The target, a B3 domain-containing protein from Fagaceae (possibly a single domain of it): MGGRDKLLVIQKKLFETDITKGNNRFSIPLRQIVRTDFLTEEEKEKFRAGQEIRVQFIDPMLESGRVVLVQWDMPKDTGNTSSTYALRSTWNKVRESNGLKIDDVVQLWSFRVATKKLAMMLLLLIQTKDGFVLRLCWLRKQRMNSQCQALVFKV

The starting design, an 89-residue minibinder: NDSDEELEELMIKRAGMLQDLSMTKEIWQMGEARLKLMEKEGKKLGGEAAEKAKKRRKKLRKNIEKLKKEWKANVKKFKKVEKEFKARQ

Structure prediction before any mutation:
Amino acid sequence: MGGRDKLLVIQKKLFETDITKGNNRFSIPLRQIVRTDFLTEEEKEKFRAGQEIRVQFIDPMLESGRVVLVQWDMPKDTGNTSSTYALRSTWNKVRESNGLKIDDVVQLWSFRVATKKLAMMLLLLIQTKDGFVLRLCWLRKQRMNSQCQALVFKV
Amino acid sequence: NDSDEELEELMIKRAGMLQDLSMTKEIWQMGEARLKLMEKEGKKLGGEAAEKAKKRRKKLRKNIEKLKKEWKANVKKFKKVEKEFKARQ
């Protein structure tokens, strides 16, 4: 495999606000991001200019679509700014069709398609008696062994 | 020169197509693994929950087959690019 820039952006439990229909967004708090280098400098400049990015999106059932990635900055009382990325526009459709609920654990991955455009895939982790199970064929080549069966992720 | 530029463009196109083929295959393989887990968990369900889970599994199977078809079609396109690349070397 020629290796794309596939990066785990965030693993999180879904918040109540991710499930609230009126919000129509999946939050990506910067403090919870695993890989902050999933964006190019050009894409970061777009956010600084108040622009948004349309992203190819693959949901947990492998349904392809588009979502909108935004950055929201919120001033703090201390004068600092708190930032969050968010996926919006079609998030309610993704949420409803996949039966996503509060406390479901998801992983958001980013990668690049041949045109260098950002794409994202959402994985829904299946919870077992002792933890979460995800078949990790996606990560197999990075680990160099037989960890494609199941891996328990503690949240 | 123009011939070297055309070859470089073809090399980049070929590399991108190969990466996209590999990515598509990894995605449907992950989908197959997920389908097995969903089938296992679905056996624990009854009533309306079981019917919803069955619909989701059916949708996932359909999307896996769609990706396989796309991969096969893109392999044919890749073979044309590979032939052109070899002819220019």
């Amino acid at each position: 495999m020629g290796g794309r820039d596939k990066l785990l952006v965030i693993q999180k439990k879904l918040f109540e606000t991710d499930i609230t229909k009126g919000n129509n967004r999946f939050s990506i708090p910067l403090r919870q991001i695993v890989r902050t280098d999933f964006l190019t400098e050009e894409e970061k400049e777009k956010f600084r200019a108040g622009q948004e990015i349309r992203v190819q999106f693959i949901d947990p059932m492998l349904e392809s679509g588009r979502v909108v990635l935004v950055q929201w900055d919120m001033p703090k009382d201390t004068g600092n700014t708190s930032s969050t990325y968010a996926l919006r526009s079609t998030w309610n459709k993704v949420r409803e069709s996949n039966g996503l609920k509060i406390d479901d654990v998801v992983q958001l991955w980013s990668f690049r398609v041949a045109t260098k455009k950002l794409a994202m895939m959402l994985l829904l982790l299946i919870q077992t008696k002792d933890g979460f199970v995800l078949r990790l064929c996606w990560l197999r080549k990075q680990r160099m062994n037989s960890q494609c069966q199941a891996l328990v992720f503690k949240v | 020169n123009d011939s070297d530029e055309e070859l470089e463009e073809l090399m980049i196109k070929r590399a991108g197509m190969l990466q996209d083929l590999s990515m598509t295959k990894e995605i449907w393989q992950m989908g197959e693994a997920r389908l097995k887990l969903m089938e296992k968990e679905g056996k624990k369900l009854g009533g309306e929950a079981a019917e919803k889970a069955k619909k989701r599994r059916k949708k996932l199977r359909k999307n896996i087959e769609k990706l396989k078809k796309e991969w096969k079609a893109n392999v044919k396109k890749f073979k044309k690019v590979e032939k052109e690349f070899k002819a220019r070397q």

The site is a hydrophobic patch around target M61, L62, M121 and I126, bordered by charged residues such as K6 and E63. Two binder helices lie against it. All structures and binding outcomes here are computed rather than measured, reflecting a prediction model's assessment of the interface. Each candidate mutates the parent sequence, meaning the best binder so far.

## Candidate 1

What do R34Q and N63R do? Binder R34 hydrogen-bonds to the backbone of target L124, and binder N63 to target E63 and the M61 backbone.

Prediction: Modelled affinity falls sharply, and the binder has no reliable placement. Disrupted hydrogen bonds may be responsible, though the two mutations cannot be separated.

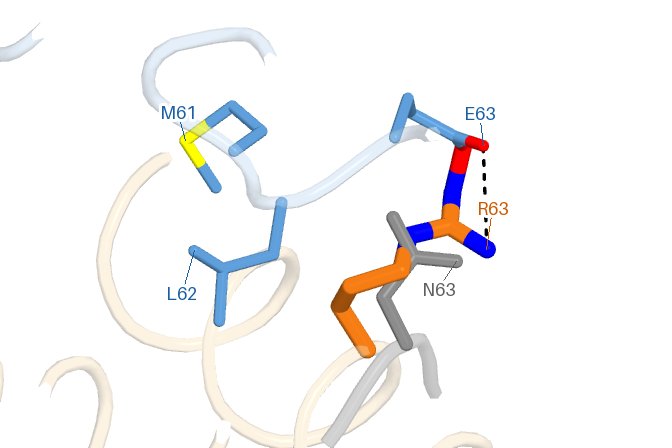
N63R beside target M61, L62 and E63, with the old side chain gray, the new one orange and target residues blue. Only one of the repeated predictions is pictured each time, with dashes for its possible hydrogen bonds; only those that persist from model to model count as bonds in the text.

## Candidate 2

Binder E26 forms salt bridges with target K6 and K141, while binder R56 rests against target M61 and N98. What follows from E26S and R56K?

Prediction: The candidate is predicted to bind worse. Both new side chains only graze the target. Serine cannot form salt bridges, a likely source of the loss.

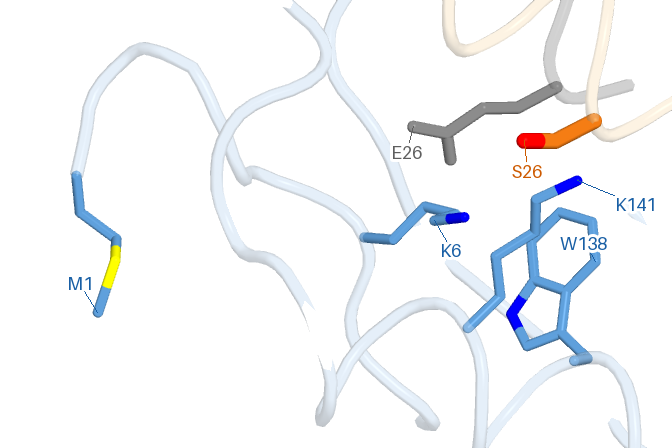
E26S with target M1, K6, W138 and K141.

## Candidate 3

How does the binder respond to K59H and N63L, at two helix 2 positions that both contact target M61 and E63?

Prediction: It is expected to bind far worse, with no dependable pose. Leucine lacks asparagine's hydrogen-bonding amide, and histidine is mostly neutral, so both may suit target E63 poorly.

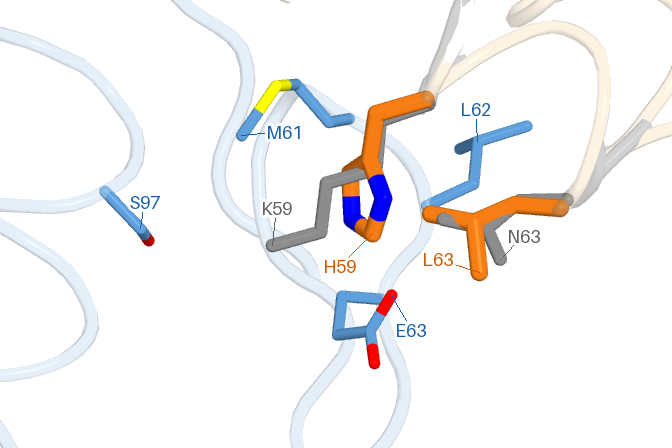
N63L and K59H laid onto the parent's pose, near target M61, L62, E63 and S97.

## Candidate 4

What about L37K with K59E? Binder L37 touches target I126 and V133, and binder K59 lies against target M61 and E63.

Prediction: Computed affinity drops steeply, leaving the binding geometry uncertain. Plausibly, lysine is unwelcome on the hydrophobic surface and glutamate repels target E63.

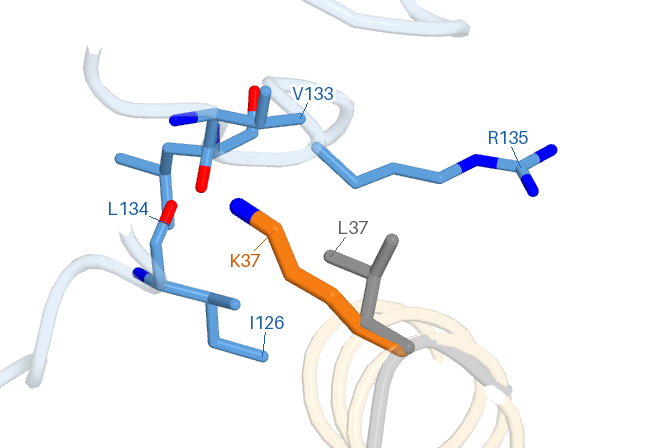
L37K laid onto the parent's pose, near target I126, V133, L134 and R135.

## Candidate 5

Binder I27 sits against target L62 and M121, whereas binder K36 makes no lasting contact. What is the effect of I27V and K36L?

Prediction: Binding is predicted to weaken. Valine keeps the same partners, and the new leucine stays out of steady contact. The contacts leave the loss unexplained, although the smaller valine may fill the space less well.

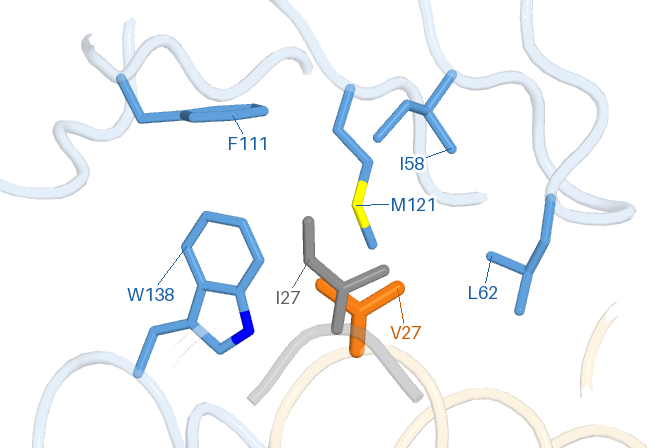
I27V among target I58, L62, F111, M121 and W138.

## Candidate 6

What happens with S22R and M30Y? On helix 1, S22 brushes target M1, and M30 lies against target M121 and W138.

Prediction: Modelled affinity rises, and both mutations enter the parent sequence. In a shifted pose, binder Y30 contacts target P60, L62, M121, L123 and L134 and hydrogen-bonds to the L124 backbone, a bond that binder R34 gives up. Binder R22 sits near the like charge of target K141, so tyrosine seems the likelier contributor, though it is not tested alone.

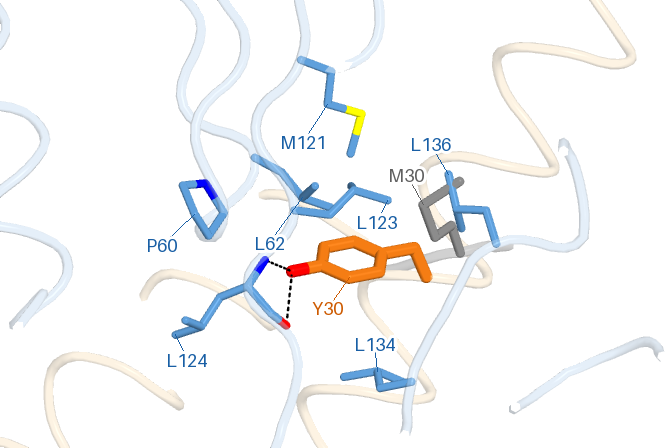
M30Y among target P60, L62, M121, L123, L124 and L134.

## Candidate 7

Binder E26 now pairs with target K6, and binder R56 touches target M61 and bonds to the E96 and S97 backbone. How do E26R and R56L fare?

Prediction: A large fall in predicted affinity follows, with no trustworthy pose. Arginine probably repels target K6, and a leucine side chain cannot supply the hydrogen bonds.

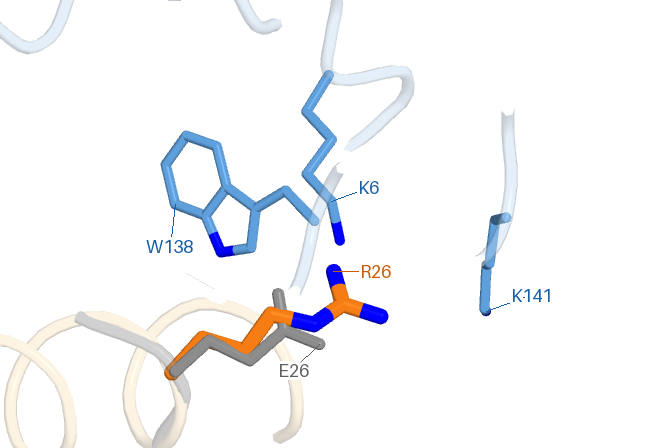
E26R laid onto the parent's pose, near target K6, W138 and K141.

## Candidate 8

What comes of R22S and Y30F? Binder R22 lies near target K141, while binder Y30 covers the hydrophobic patch and bonds to target L124.

Prediction: This pair is predicted to bind worse. The pose shifts, and binder S22 has no steady partner. Binder F30 touches target M121, L123, L134 and W138 but makes no backbone bond. Tyrosine's hydroxyl may therefore matter, though removing the arginine could also contribute.

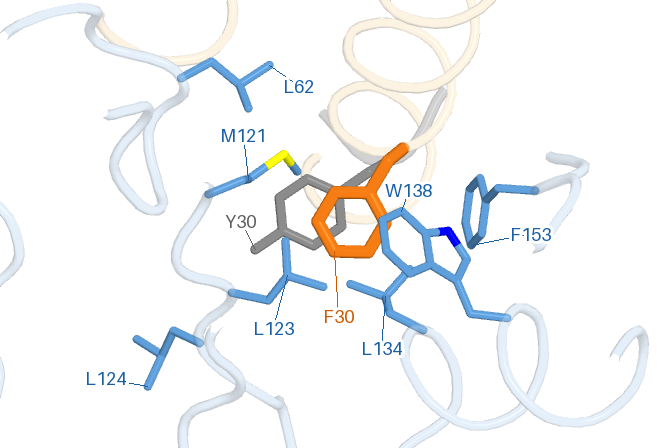
Y30F with target L62, M121, L123, L124, L134 and W138.

## Candidate 9

Binder M23 contacts target residues including K6, F111 and W138, and binder I27 meets target M1, L62 and M121. What do M23W and I27E bring?

Prediction: Computed affinity falls. The binder docks differently, with its W23 against target E52, V70 and R88 and its E27 lacking steady contact. The cost of burying a charge, perhaps along with tryptophan's bulk, may disfavor the original site.

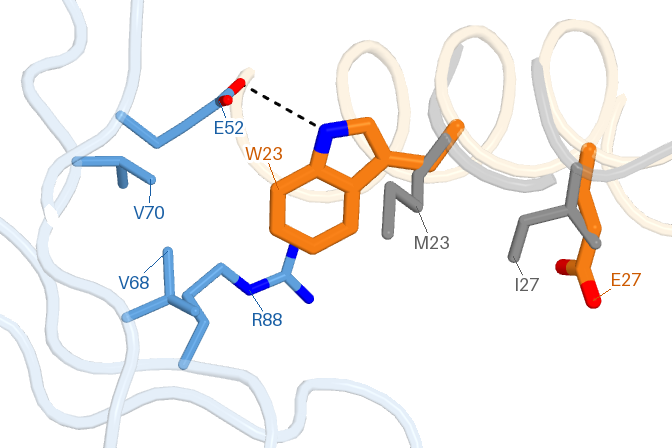
M23W and I27E near target E52, V68, V70 and R88, with the old binder laid onto the new pose.

## Candidate 10

What if A33K and L37K replace the binder residues touching target L134 and I126, respectively?

Prediction: The candidate is predicted to bind much worse and cannot be placed with confidence. As with the earlier L37K, charge appears ill suited to this nonpolar surface.

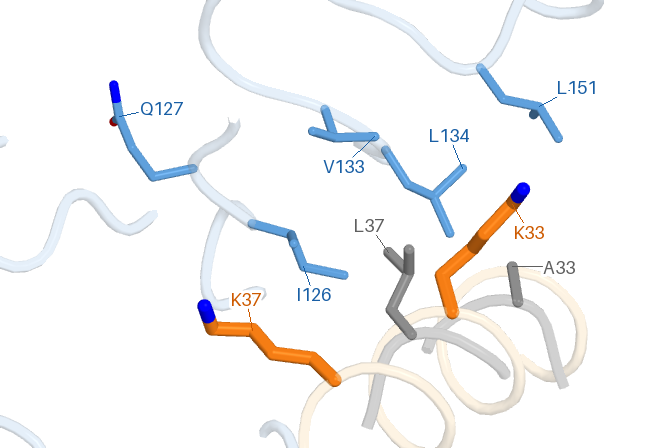
A33K and L37K with target I126, Q127, V133, L134 and L151.

## Candidate 11

Binder Q19 touches target R4, and binder L37 touches target I126. Where do Q19R and L37Y lead?

Prediction: The design is predicted to bind better and becomes the parent sequence. Binder Y37 keeps the contact with target I126. The pose shifts, bringing binder R19 and M23 against target D5, which also gains a salt bridge with binder R22. Either charge pairing or the broader ring could explain the gain.

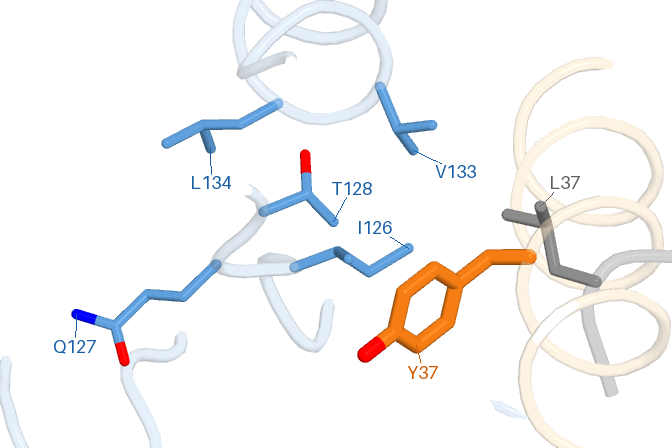
L37Y beside target I126, Q127, T128, V133 and L134.

## Candidate 12

How do R56Y and K59F affect helix 2, where R56 touches target M61 and K59 forms a salt bridge with target E63?

Prediction: Modelled affinity falls a long way. Both rings contact target M61, but the salt bridge is gone. This edge of the site seems to prefer flexible, positive side chains.

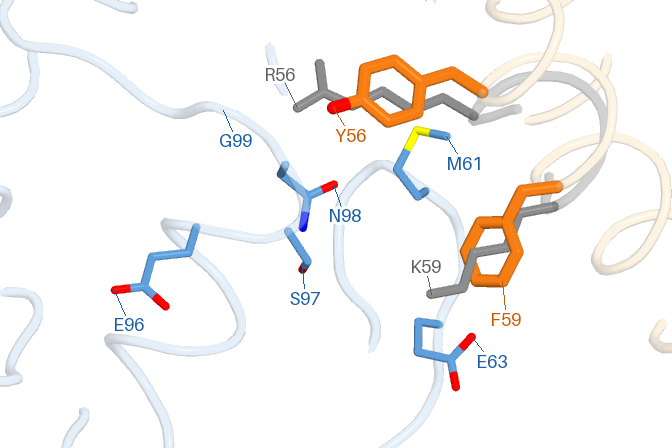
R56Y and K59F near target M61, E63, E96, S97 and N98.

## Candidate 13

What changes with M23F and L67F? Binder M23 lies against target D5, K6 and F111, and binder L67 just reaches target L62.

Prediction: Expected affinity stays about level, and the parent sequence is kept. Binder F23 contacts target K6, F111 and W138, and binder F67 settles on target L62. The shifted pose loses the salt bridges to target D5 and E63, possibly cancelling any packing gain.

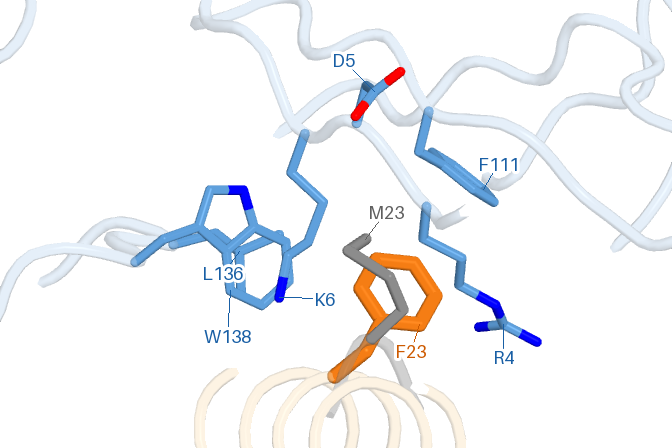
M23F with target R4, D5, K6, F111, L136 and W138.

## Candidate 14

Binder R22 forms a salt bridge with target D5, and binder M38 touches target M61. What results from R22W and M38L?

Prediction: The candidate is predicted to bind worse. Both replacements merely skim the target, and binder R19 and M23 also lose target D5. The arginine may help hold that loop close.

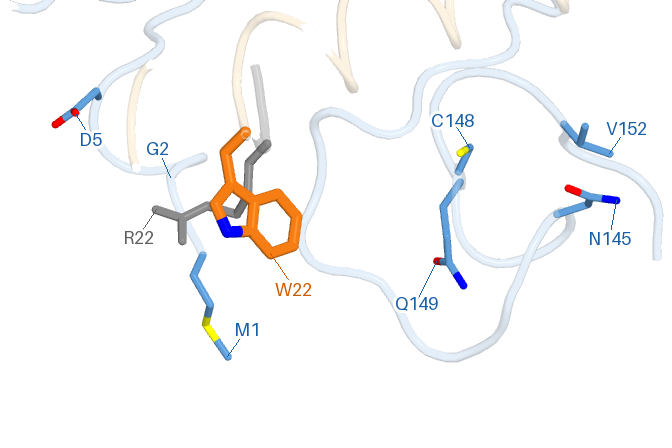
R22W near target M1, G2, D5, N145, C148 and Q149.

## Candidate 15

What do R34Y and R56K do, given that binder R34 contacts target P60 and L124 and binder R56 contacts target M61?

Prediction: Computed affinity rises, and both mutations are carried forward. Binder Y34 lies against target P60 and I126, while binder K56 keeps target M61 and binder K59 joins it there. A ring may suit those nonpolar neighbors better than arginine, though neither mutation is isolated.

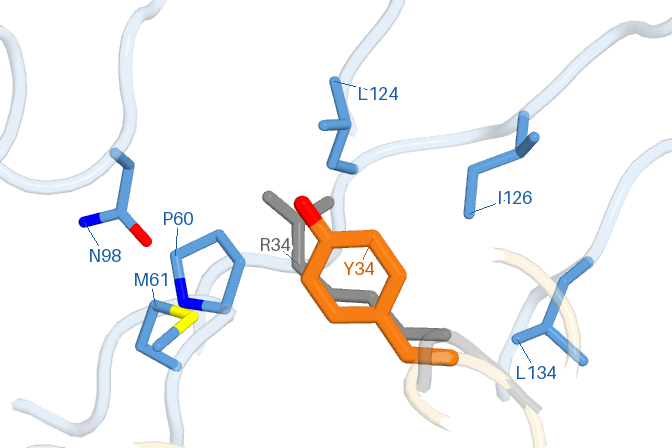
R34Y with target P60, M61, N98, L124, I126 and L134.

## Candidate 16

Binder E26 pairs with target K6, and binder L67 rests on target L62. How about E26D and L67H?

Prediction: Modelled affinity is essentially unchanged, so the parent sequence stands. Binder D26 retains the salt bridge and touches target W138, and binder H67 adds a hydrogen bond to the backbone of target L62. Charge appears to matter more than length at position 26.

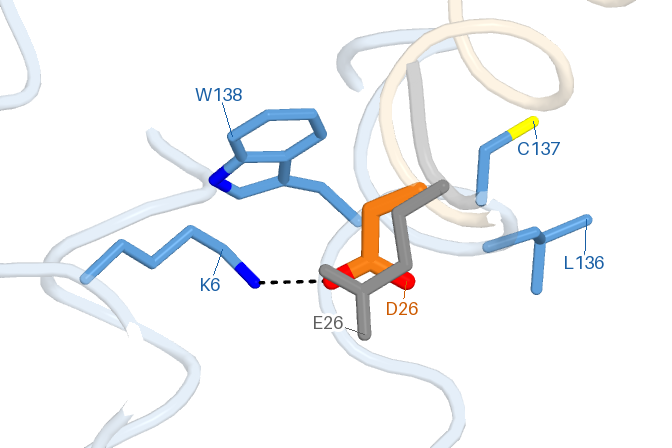
E26D beside target K6, L136, C137 and W138.

## What does this target want from a binder?

The best design is candidate 15, which carries Q19R, S22R, M30Y, R34Y, L37Y and R56K and is predicted to bind far better than the start: NDSDEELEELMIKRAGMLRDLRMTKEIWQYGEAYLKYMEKEGKKLGGEAAEKAKKKRKKLRKNIEKLKKEWKANVKKFKKVEKEFKARQ

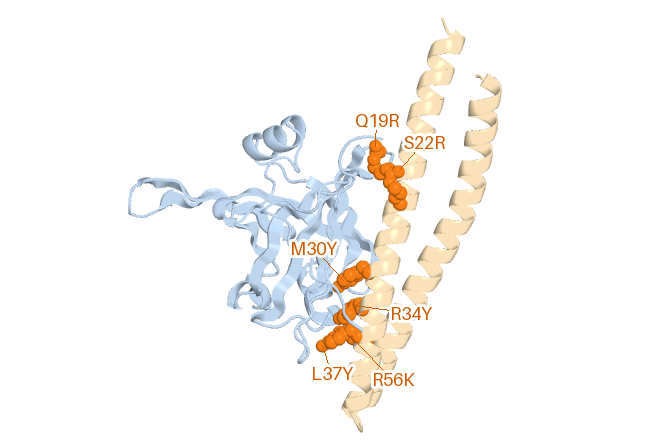
The final complex, with the target pale blue, the binder pale orange and side chains that differ from the start as orange spheres.

Because mutations come in pairs, preferences at single positions are inferences. On binder helix 1, the predictions favor a hydrophobic and aromatic stripe: I27 against target L62 and M121, Y30 covering the patch and bonding to the backbone of target L124, and Y34 and Y37 against target I126. They also favor complementary charges alongside it, with binder R22 facing target D5 and an acid at position 26 facing target K6.

On helix 2, they favor positive side chains at 56 and 59 and a hydrogen-bonding asparagine at 63, gathered around target M61 to E63. Binder positions 23 and 67 tolerate some variation. The changes to avoid, by these predictions, are charges at 27, 33 or 37, loss of the acid at 26, and replacement of K59 or N63.